Q: What is the target, and where does the binder sit?

A: It is a hexapeptide repeat protein of the transferase family, from Bacteroidota. The binder, a nanobody of 116 residues, lies across a patch of strands and adjoining loops. All structures and effects on binding here are a prediction model's estimates, and none is measured.

Q: These are the sequences, numbered sequentially along each chain rather than by an antibody scheme.

Target: MLRLMFRIFRKIKFILGSIKLNLKIIEWRVLFGPRFSVGDQFSVGRFFSLAFDASNSKVSIGIDVQFRDYCQVRSGMNGILSIGNHVFFNNFCSINCFHKIVIGNDCQFGEGVKFYDHNHQYKTSNKLISEQGYSTGSIRIGDNCWFGSDVIVLKDVEIGDNVIVGAGCIIHKSIPSNTIVINKQEQVLKSY

Starting nanobody: QVQLVESGGGLVQPRGSLRLSCAASGFTDLIPSMSWYRQAPGKEREMVSTIYIATGYTNYSDSVKGRFTISRDNAKNTVYLHMNSLKPEDTAVYYCNAKTPLGEPWGQGTQVTVSS

Predicted starting complex, target first:
Amino acid sequence: MLRLMFRIFRKIKFILGSIKLNLKIIEWRVLFGPRFSVGDQFSVGRFFSLAFDASNSKVSIGIDVQFRDYCQVRSGMNGILSIGNHVFFNNFCSINCFHKIVIGNDCQFGEGVKFYDHNHQYKTSNKLISEQGYSTGSIRIGDNCWFGSDVIVLKDVEIGDNVIVGAGCIIHKSIPSNTIVINKQEQVLKSY
Amino acid sequence: QVQLVESGGGLVQPRGSLRLSCAASGFTDLIPSMSWYRQAPGKEREMVSTIYIATGYTNYSDSVKGRFTISRDNAKNTVYLHMNSLKPEDTAVYYCNAKTPLGEPWGQGTQVTVSS
């Protein structure tokens, strides 16, 4: 009795979640028109957000793309975001697209992976950082890539096909296809 | 490195059923998708079905839609192909394939024969 009731309750929650997502997709298509496209089998977890900050922003998502919980996608300024097919983003991933981010097919991103195709400018000494705008540069990621947890991808990076990026890497230089990126750390231990 | 081992092939009558298994070992965390292919005598190898491991998405060739089902046992790193309503045209060697950043390993193949 109790196990059957629990199973029924979980099914109802799943159905309600799917309905909410479908309604949200319809809302995005109505509000954004050709600037937003998403293929079949798109799914998101709890507290997923998608934001368009400017009228020139564009987001294209292929088929079978999944974001787990607490993922954020922002396409601001003149940002053009393209995600291919069969792409998985684990919990707490963040895509911050102010210029151009292209992600290919068959990619998997670990928890907390972040993409920034921009930096705040800060070198004009008589202005606040918030007033200096952004330095931008494209991010492109090929097909069949696997990223460990907490990888950060910065602007002006091209990553080829079949790339494995180890957890915790900060990627600020382009990576050719068929490459494994490893983060080398040196612990410094000081007694007091 | 990923290694694949198929099993479950055999001789079956038309309209019969069969379940193929593909067990994966090694660095299985890197496998975004696994597929079944088949090759009949004198023909080229063709895709039958694919499963995407992280998302659970499945894809089928037109010739097997509605008759074959691909599934996965997460605990055992094993992918299954449930074949129903088998036809003589399904006679082939069935191969398991995984797509990984380190390469695309293949299993050894398992023979399926549907005799009339």

What does the site offer?

A: The target's strands supply nonpolar surface at Phe88, Trp146, Ile164 and Ile180, along with polar Gln108. Its loops add Gln41, Asp64, His86, Asp106, Asn144 and Asn162. Each variant is compared with the template, the best design so far, which begins as the starting nanobody.

Q: What does Y52R do in the binder's CDR2?

A: The modelled interaction gets much weaker. Tyr52 lies against the target's His86 and hydrogen-bonds to it, whereas the arginine variant has no reliable pose. A flexible, charged chain probably cannot replace a ring that supplies both contacts.

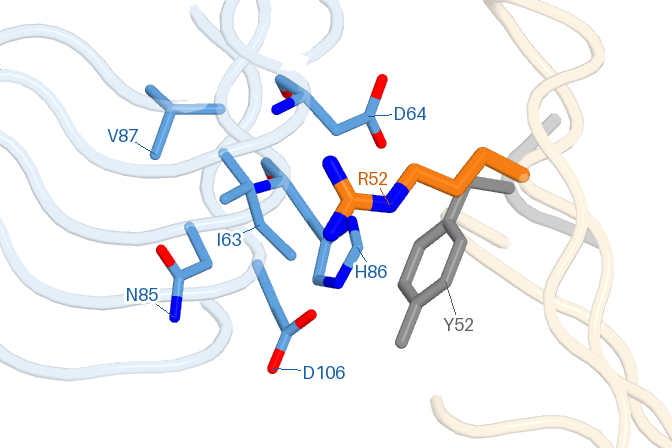
Y52R is overlaid on the template's pose near the target's His86, with the old side chain gray, the new one orange and target residues blue. Throughout, dashed lines are the polar contacts of just the one model drawn; the text goes by what most predictions agree on, which may be fewer bonds.

Q: What about D29F and P32A in CDR1, with A54K in CDR2?

A: The calculation strongly disfavors them. In the template, Asp29 grazes the target's Trp146, Pro32 rests on Gln108 and Ala54 on Phe88. The variant cannot be placed with confidence, and the loss cannot be assigned to any one change.

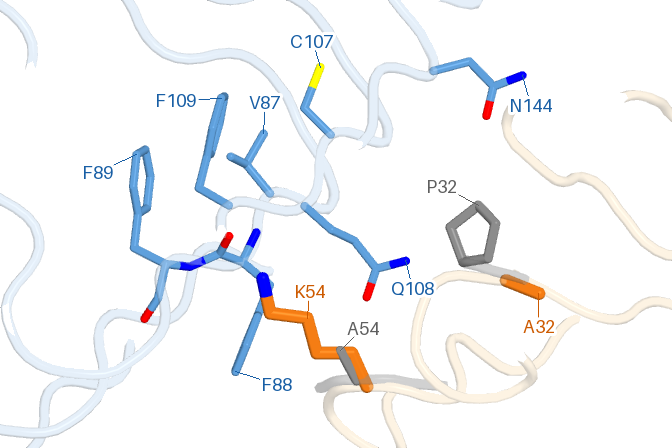
A54K and P32A are overlaid on the template's pose near the target's Phe88 and Gln108.

Q: How does P101N in CDR3 fare?

A: Predicted affinity is about the same, so the template stays. Pro101 touches the target's Asn162 and Ile164; asparagine keeps the first contact and hydrogen-bonds to Asn178. The pose shifts, bringing the binder's Leu30 to Asn144, Asn162 and Ile164, but costing the Pro32 and Ala54 contacts and Tyr52's hydrogen bond. Gains and losses appear to cancel.

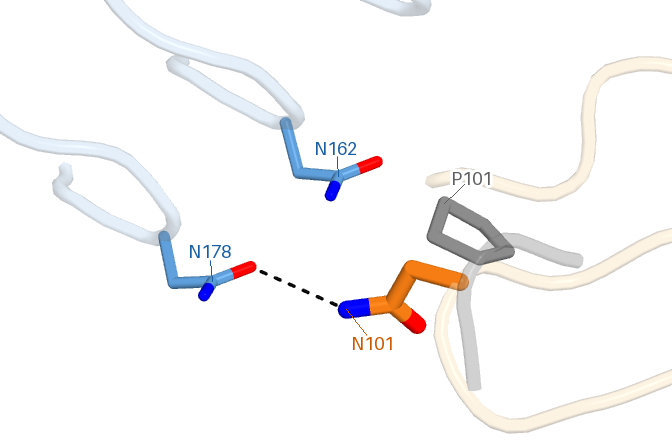
P101N is shown near the target's Asn162 and Asn178, with the old binder overlaid on the new pose.

Q: And P32T, Y52L and A54M together?

A: This variant is predicted to bind far more weakly. The original residues meet the target's Gln108, His86 and Phe88, respectively, and no dependable pose replaces that arrangement. Leucine cannot make tyrosine's hydrogen bond, which may contribute.

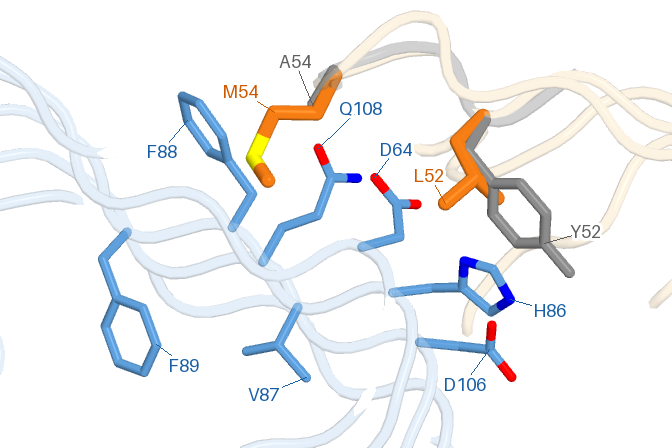
A54M and Y52L are overlaid on the template's pose near the target's Phe88 and His86.

Q: What happens with D29E, Y52D and P101L?

A: They are expected to reduce affinity sharply, and the pose becomes uncertain. The binder gives up the ring that meets His86 and the proline that meets Asn162 and Ile164. Aspartate at 52 might also be repelled by the target's nearby Asp64 and Asp106, though its effect is not isolated.

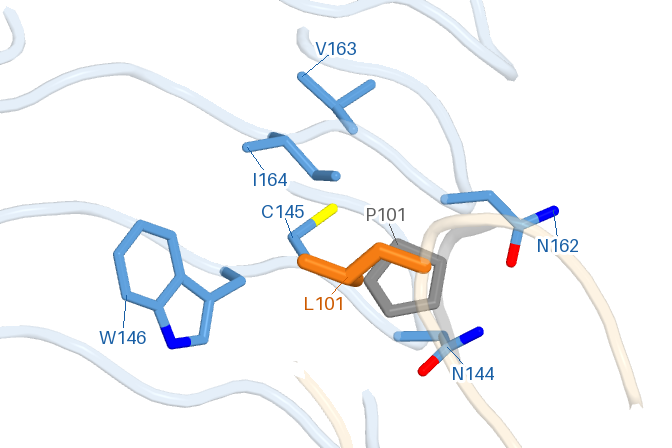
P101L is overlaid on the template's pose near the target's Asn162 and Ile164.

Q: What comes of L30F, A54K and E104Q?

A: The modelled interaction gets stronger, and this variant becomes the template. Leu30 lies on the target's Trp146, while the larger Phe30 spans Trp146 and Ile164. The binder's Asp29 also gains a backbone hydrogen bond to Trp146. Lys54 contacts Phe88 as alanine did, and position 104 has no lasting target contact with either residue. Fuller coverage of the nonpolar patch is a plausible reason, but the three changes share the credit.

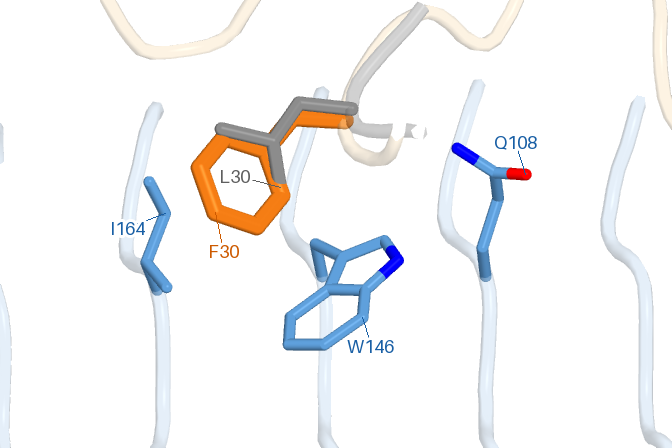
L30F is shown with the target's Gln108, Trp146 and Ile164.

Q: How does L102F in CDR3 compare?

A: It is predicted to bind much more weakly. Leu102 rests on the target's Ile164, and phenylalanine reaches Ile180 as well, while the binder's Lys99 sits closer against Asp106. However, Asp29 loses its backbone bond to Trp146, and Pro101 loses contact with Asn162. The bulkier ring may ease the neighboring loops out of position, so more local contact need not mean a better interface.

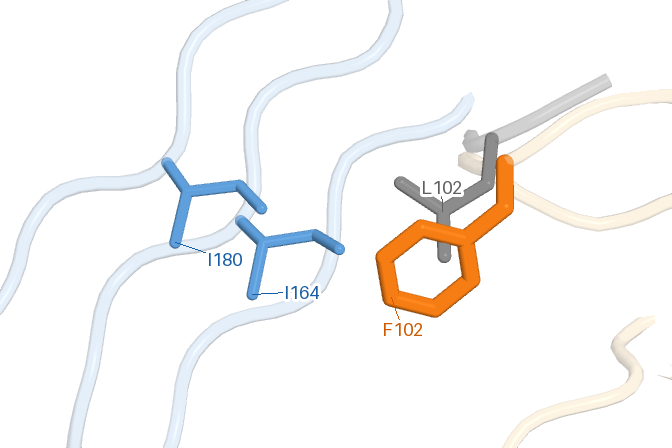
L102F is shown with the target's Ile164 and Ile180.

Q: What about K54L, Y57V and P101H?

A: This combination is heavily disfavored by the calculation and yields no trustworthy pose. In the template, Lys54 meets the target's Phe88, Pro101 meets Asn162 and Ile164, and Tyr57 spreads over Gln41, Ile63, Asp64 and His86. Valine is probably too small to cover that stretch, though the other changes may matter too.

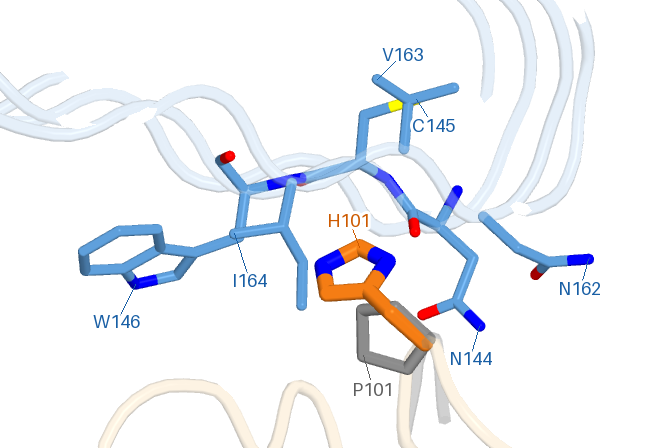
P101H is overlaid on the template's pose near the target's Asn162 and Ile164.

Q: What does P32A do alone?

A: It is expected to enhance affinity greatly, and it is carried forward. Pro32 presses on the target's Gln108, whereas alanine only brushes Asp106, Gln108 and Asn144. The binder's Lys54 now hydrogen-bonds to Gln108, and Lys99 packs against Asp106. Removing the proline ring may give these neighbors room or let CDR1 relax.

The template now holds both P32A and A54K, which failed earlier alongside D29F. That casts suspicion on D29F, although that variant also lacked L30F and E104Q.

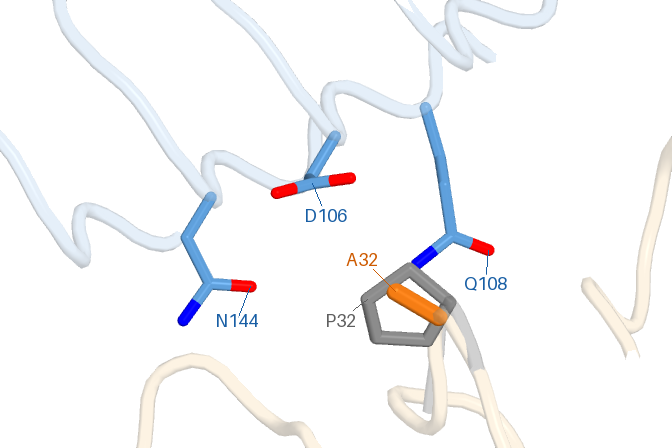
P32A is shown with the target's Asp106, Gln108 and Asn144.

Q: How do Y52K, K54R and L102T fare?

A: Modelled binding becomes far weaker, with no convincing pose. In this template, Tyr52 bonds to the target's His86, Lys54 meets Phe88 and Gln108, and Leu102 covers Ile164 and Ile180. Losing the ring or putting a small, polar threonine against two isoleucines could each be costly.

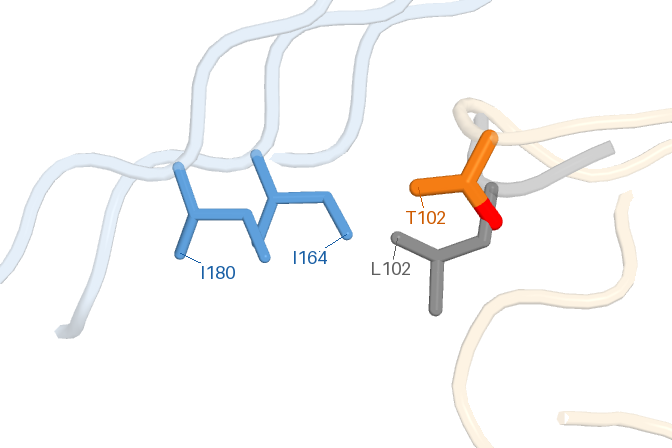
L102T is overlaid on the template's pose near the target's Ile164 and Ile180.

Q: And F30Y, Y52V and Y57R?

A: A large drop in affinity is predicted, and the binder's placement is unresolved. Phe30, which covers the target's Trp146 and Ile164 and makes a backbone hydrogen bond to Gln108, acquires a hydroxyl. Both tyrosines that flank His86 are removed, which may be the greater disruption.

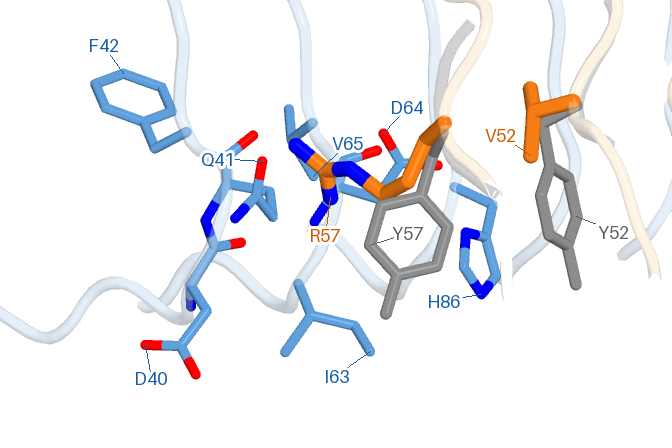
Y57R and Y52V are overlaid on the template's pose near the target's Gln41, Asp64 and His86.

Q: What follows from F30Y, K54D and Y57K?

A: The calculation disfavors them by a wide margin and settles on no clear pose. Aspartate at 54 is probably too short to reproduce lysine's bond to the target's Gln108, and lysine at 57 lacks the flat face that covers Gln41, Asp64 and His86. The effect of the added hydroxyl near Trp146 and Ile164 cannot be separated from these.

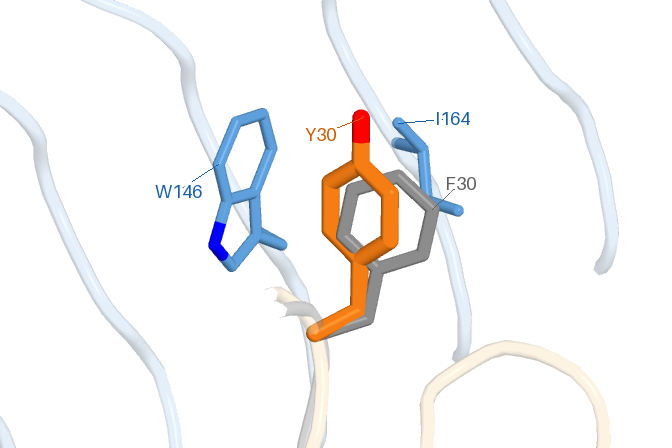
F30Y is overlaid on the template's pose near the target's Trp146 and Ile164.

Q: What does Y57T do by itself?

A: The modelled interaction gets much weaker. Tyr57 lies across the target's Gln41, Asp64 and His86, and with threonine there is no credible pose. Threonine retains a hydroxyl, so the ring's reach and breadth seem to be what count. That fits the variants with valine, arginine and lysine here too.

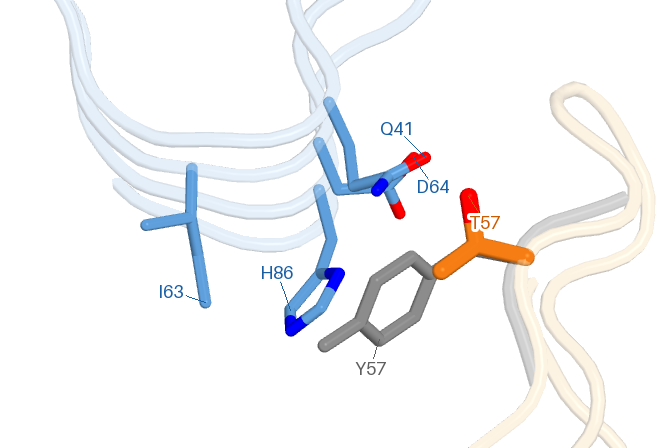
Y57T is overlaid on the template's pose near the target's Gln41, Ile63, Asp64 and His86.

Q: What about D29Q in CDR1?

A: Expected affinity is essentially unchanged, and the template keeps Asp29. Both residues hydrogen-bond to the target's Trp146 through the backbone, which probably explains why the negative charge is dispensable.

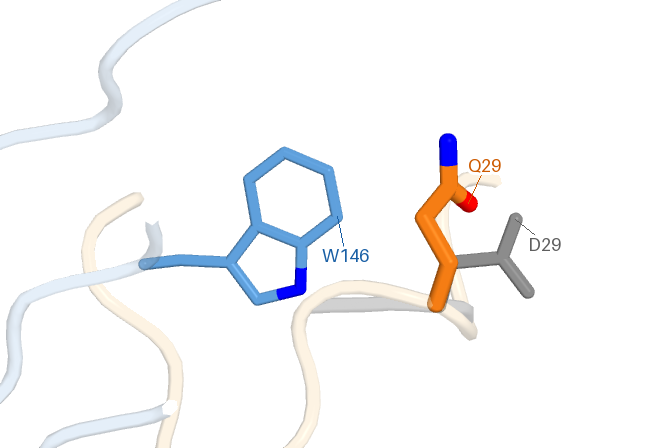
D29Q is shown with the target's Trp146.

Q: How does Y52R behave on this template?

A: It is again predicted to bind far more weakly. Tyr52 still packs against and bonds to the target's His86, and the arginine variant still lacks a reliable pose. The gains elsewhere apparently cannot make up for that ring.

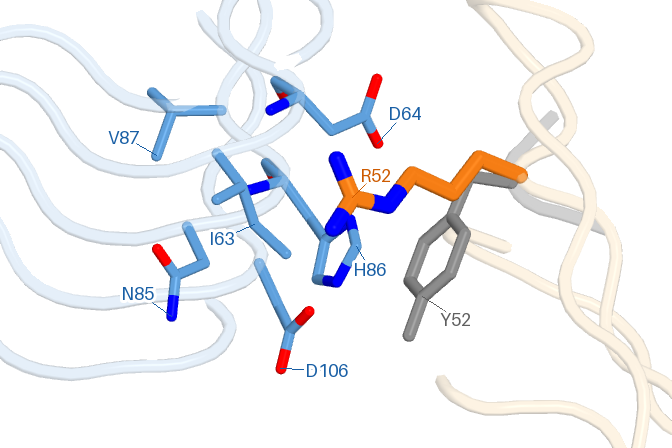
Y52R is overlaid on the template's pose near the target's Asp64, His86 and Asp106.

Q: What happens with K99S in CDR3?

A: It is expected to reduce affinity steeply. Lys99 forms a salt bridge with the target's Asp106 and lies against both it and Asn144; the serine variant cannot be positioned with any certainty. Short and uncharged, serine likely leaves that acidic residue without its partner.

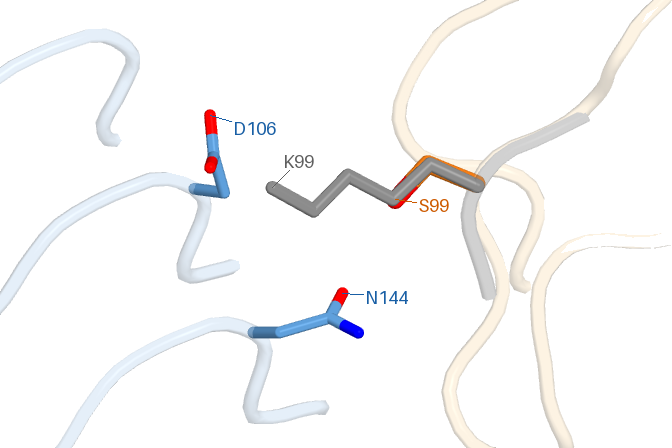
K99S is overlaid on the template's pose near the target's Asp106 and Asn144.

Q: And T28V, A32S and M34I in CDR1?

A: Together they are strongly disfavored by the calculation, and no firm pose emerges. Thr28 and Met34 have no persistent target contact, and Ala32 only skims Asp106, Gln108 and Asn144, so the contacts do not explain the loss. Altered loop shape or packing within the nanobody is possible.

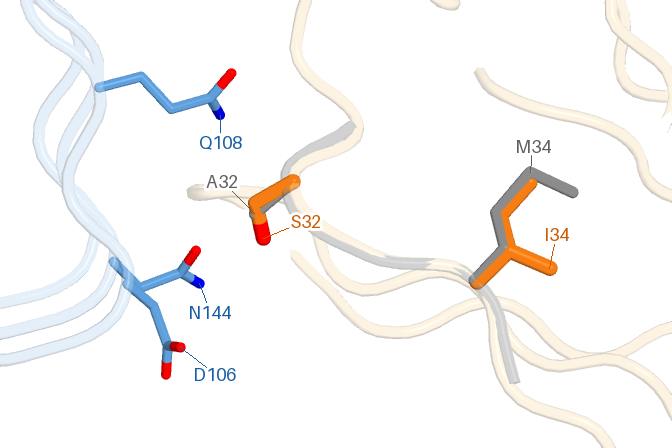
A32S and M34I are overlaid on the template's pose near the target's Asp106, Gln108 and Asn144.

Q: Which design comes out best?

A: The one carrying L30F, P32A, A54K and E104Q. It is predicted to bind much more tightly than the starting nanobody, with a confidently modelled interface.

Its sequence is: QVQLVESGGGLVQPRGSLRLSCAASGFTDFIASMSWYRQAPGKEREMVSTIYIKTGYTNYSDSVKGRFTISRDNAKNTVYLHMNSLKPEDTAVYYCNAKTPLGQPWGQGTQVTVSS

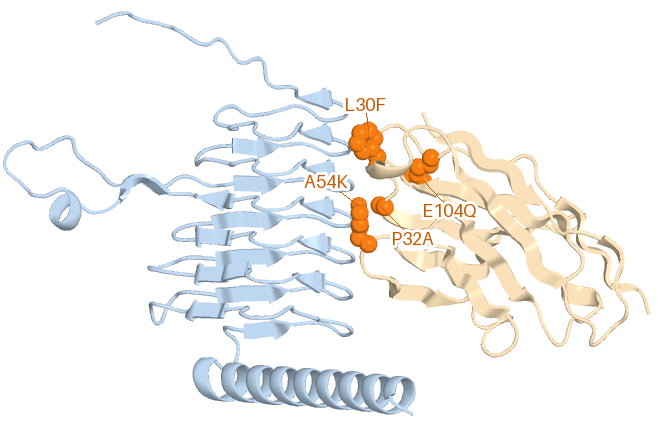
The whole final complex shows the target in pale blue and the binder in pale orange, with side chains that differ from the start as orange spheres.

Q: What does this target want from a binder?

A: The predictions favor tyrosines at binder positions 52 and 57, around the target's His86, and lysine at 99, paired with Asp106. A single change at each of these is enough to undo the modelled pose. They also favor alanine over proline at 32, where the smaller residue accompanies a hydrogen bond from Lys54 to the target's Gln108.

On the nonpolar patch, the preferred design has Phe30 over Trp146 and Ile164, although its benefit is never isolated, and a medium-sized Leu102 against Ile164 and Ile180. The binder's Thr55 bonds to Asp64 and the backbone of Thr100 to Asn144, but neither is varied. Position 29 tolerates glutamine, and 101 tolerates asparagine in the starting design, with no predicted gain.

The calculations argue against giving either tyrosine a nonaromatic replacement, trading Lys99 for a short neutral residue, or enlarging Leu102 to phenylalanine.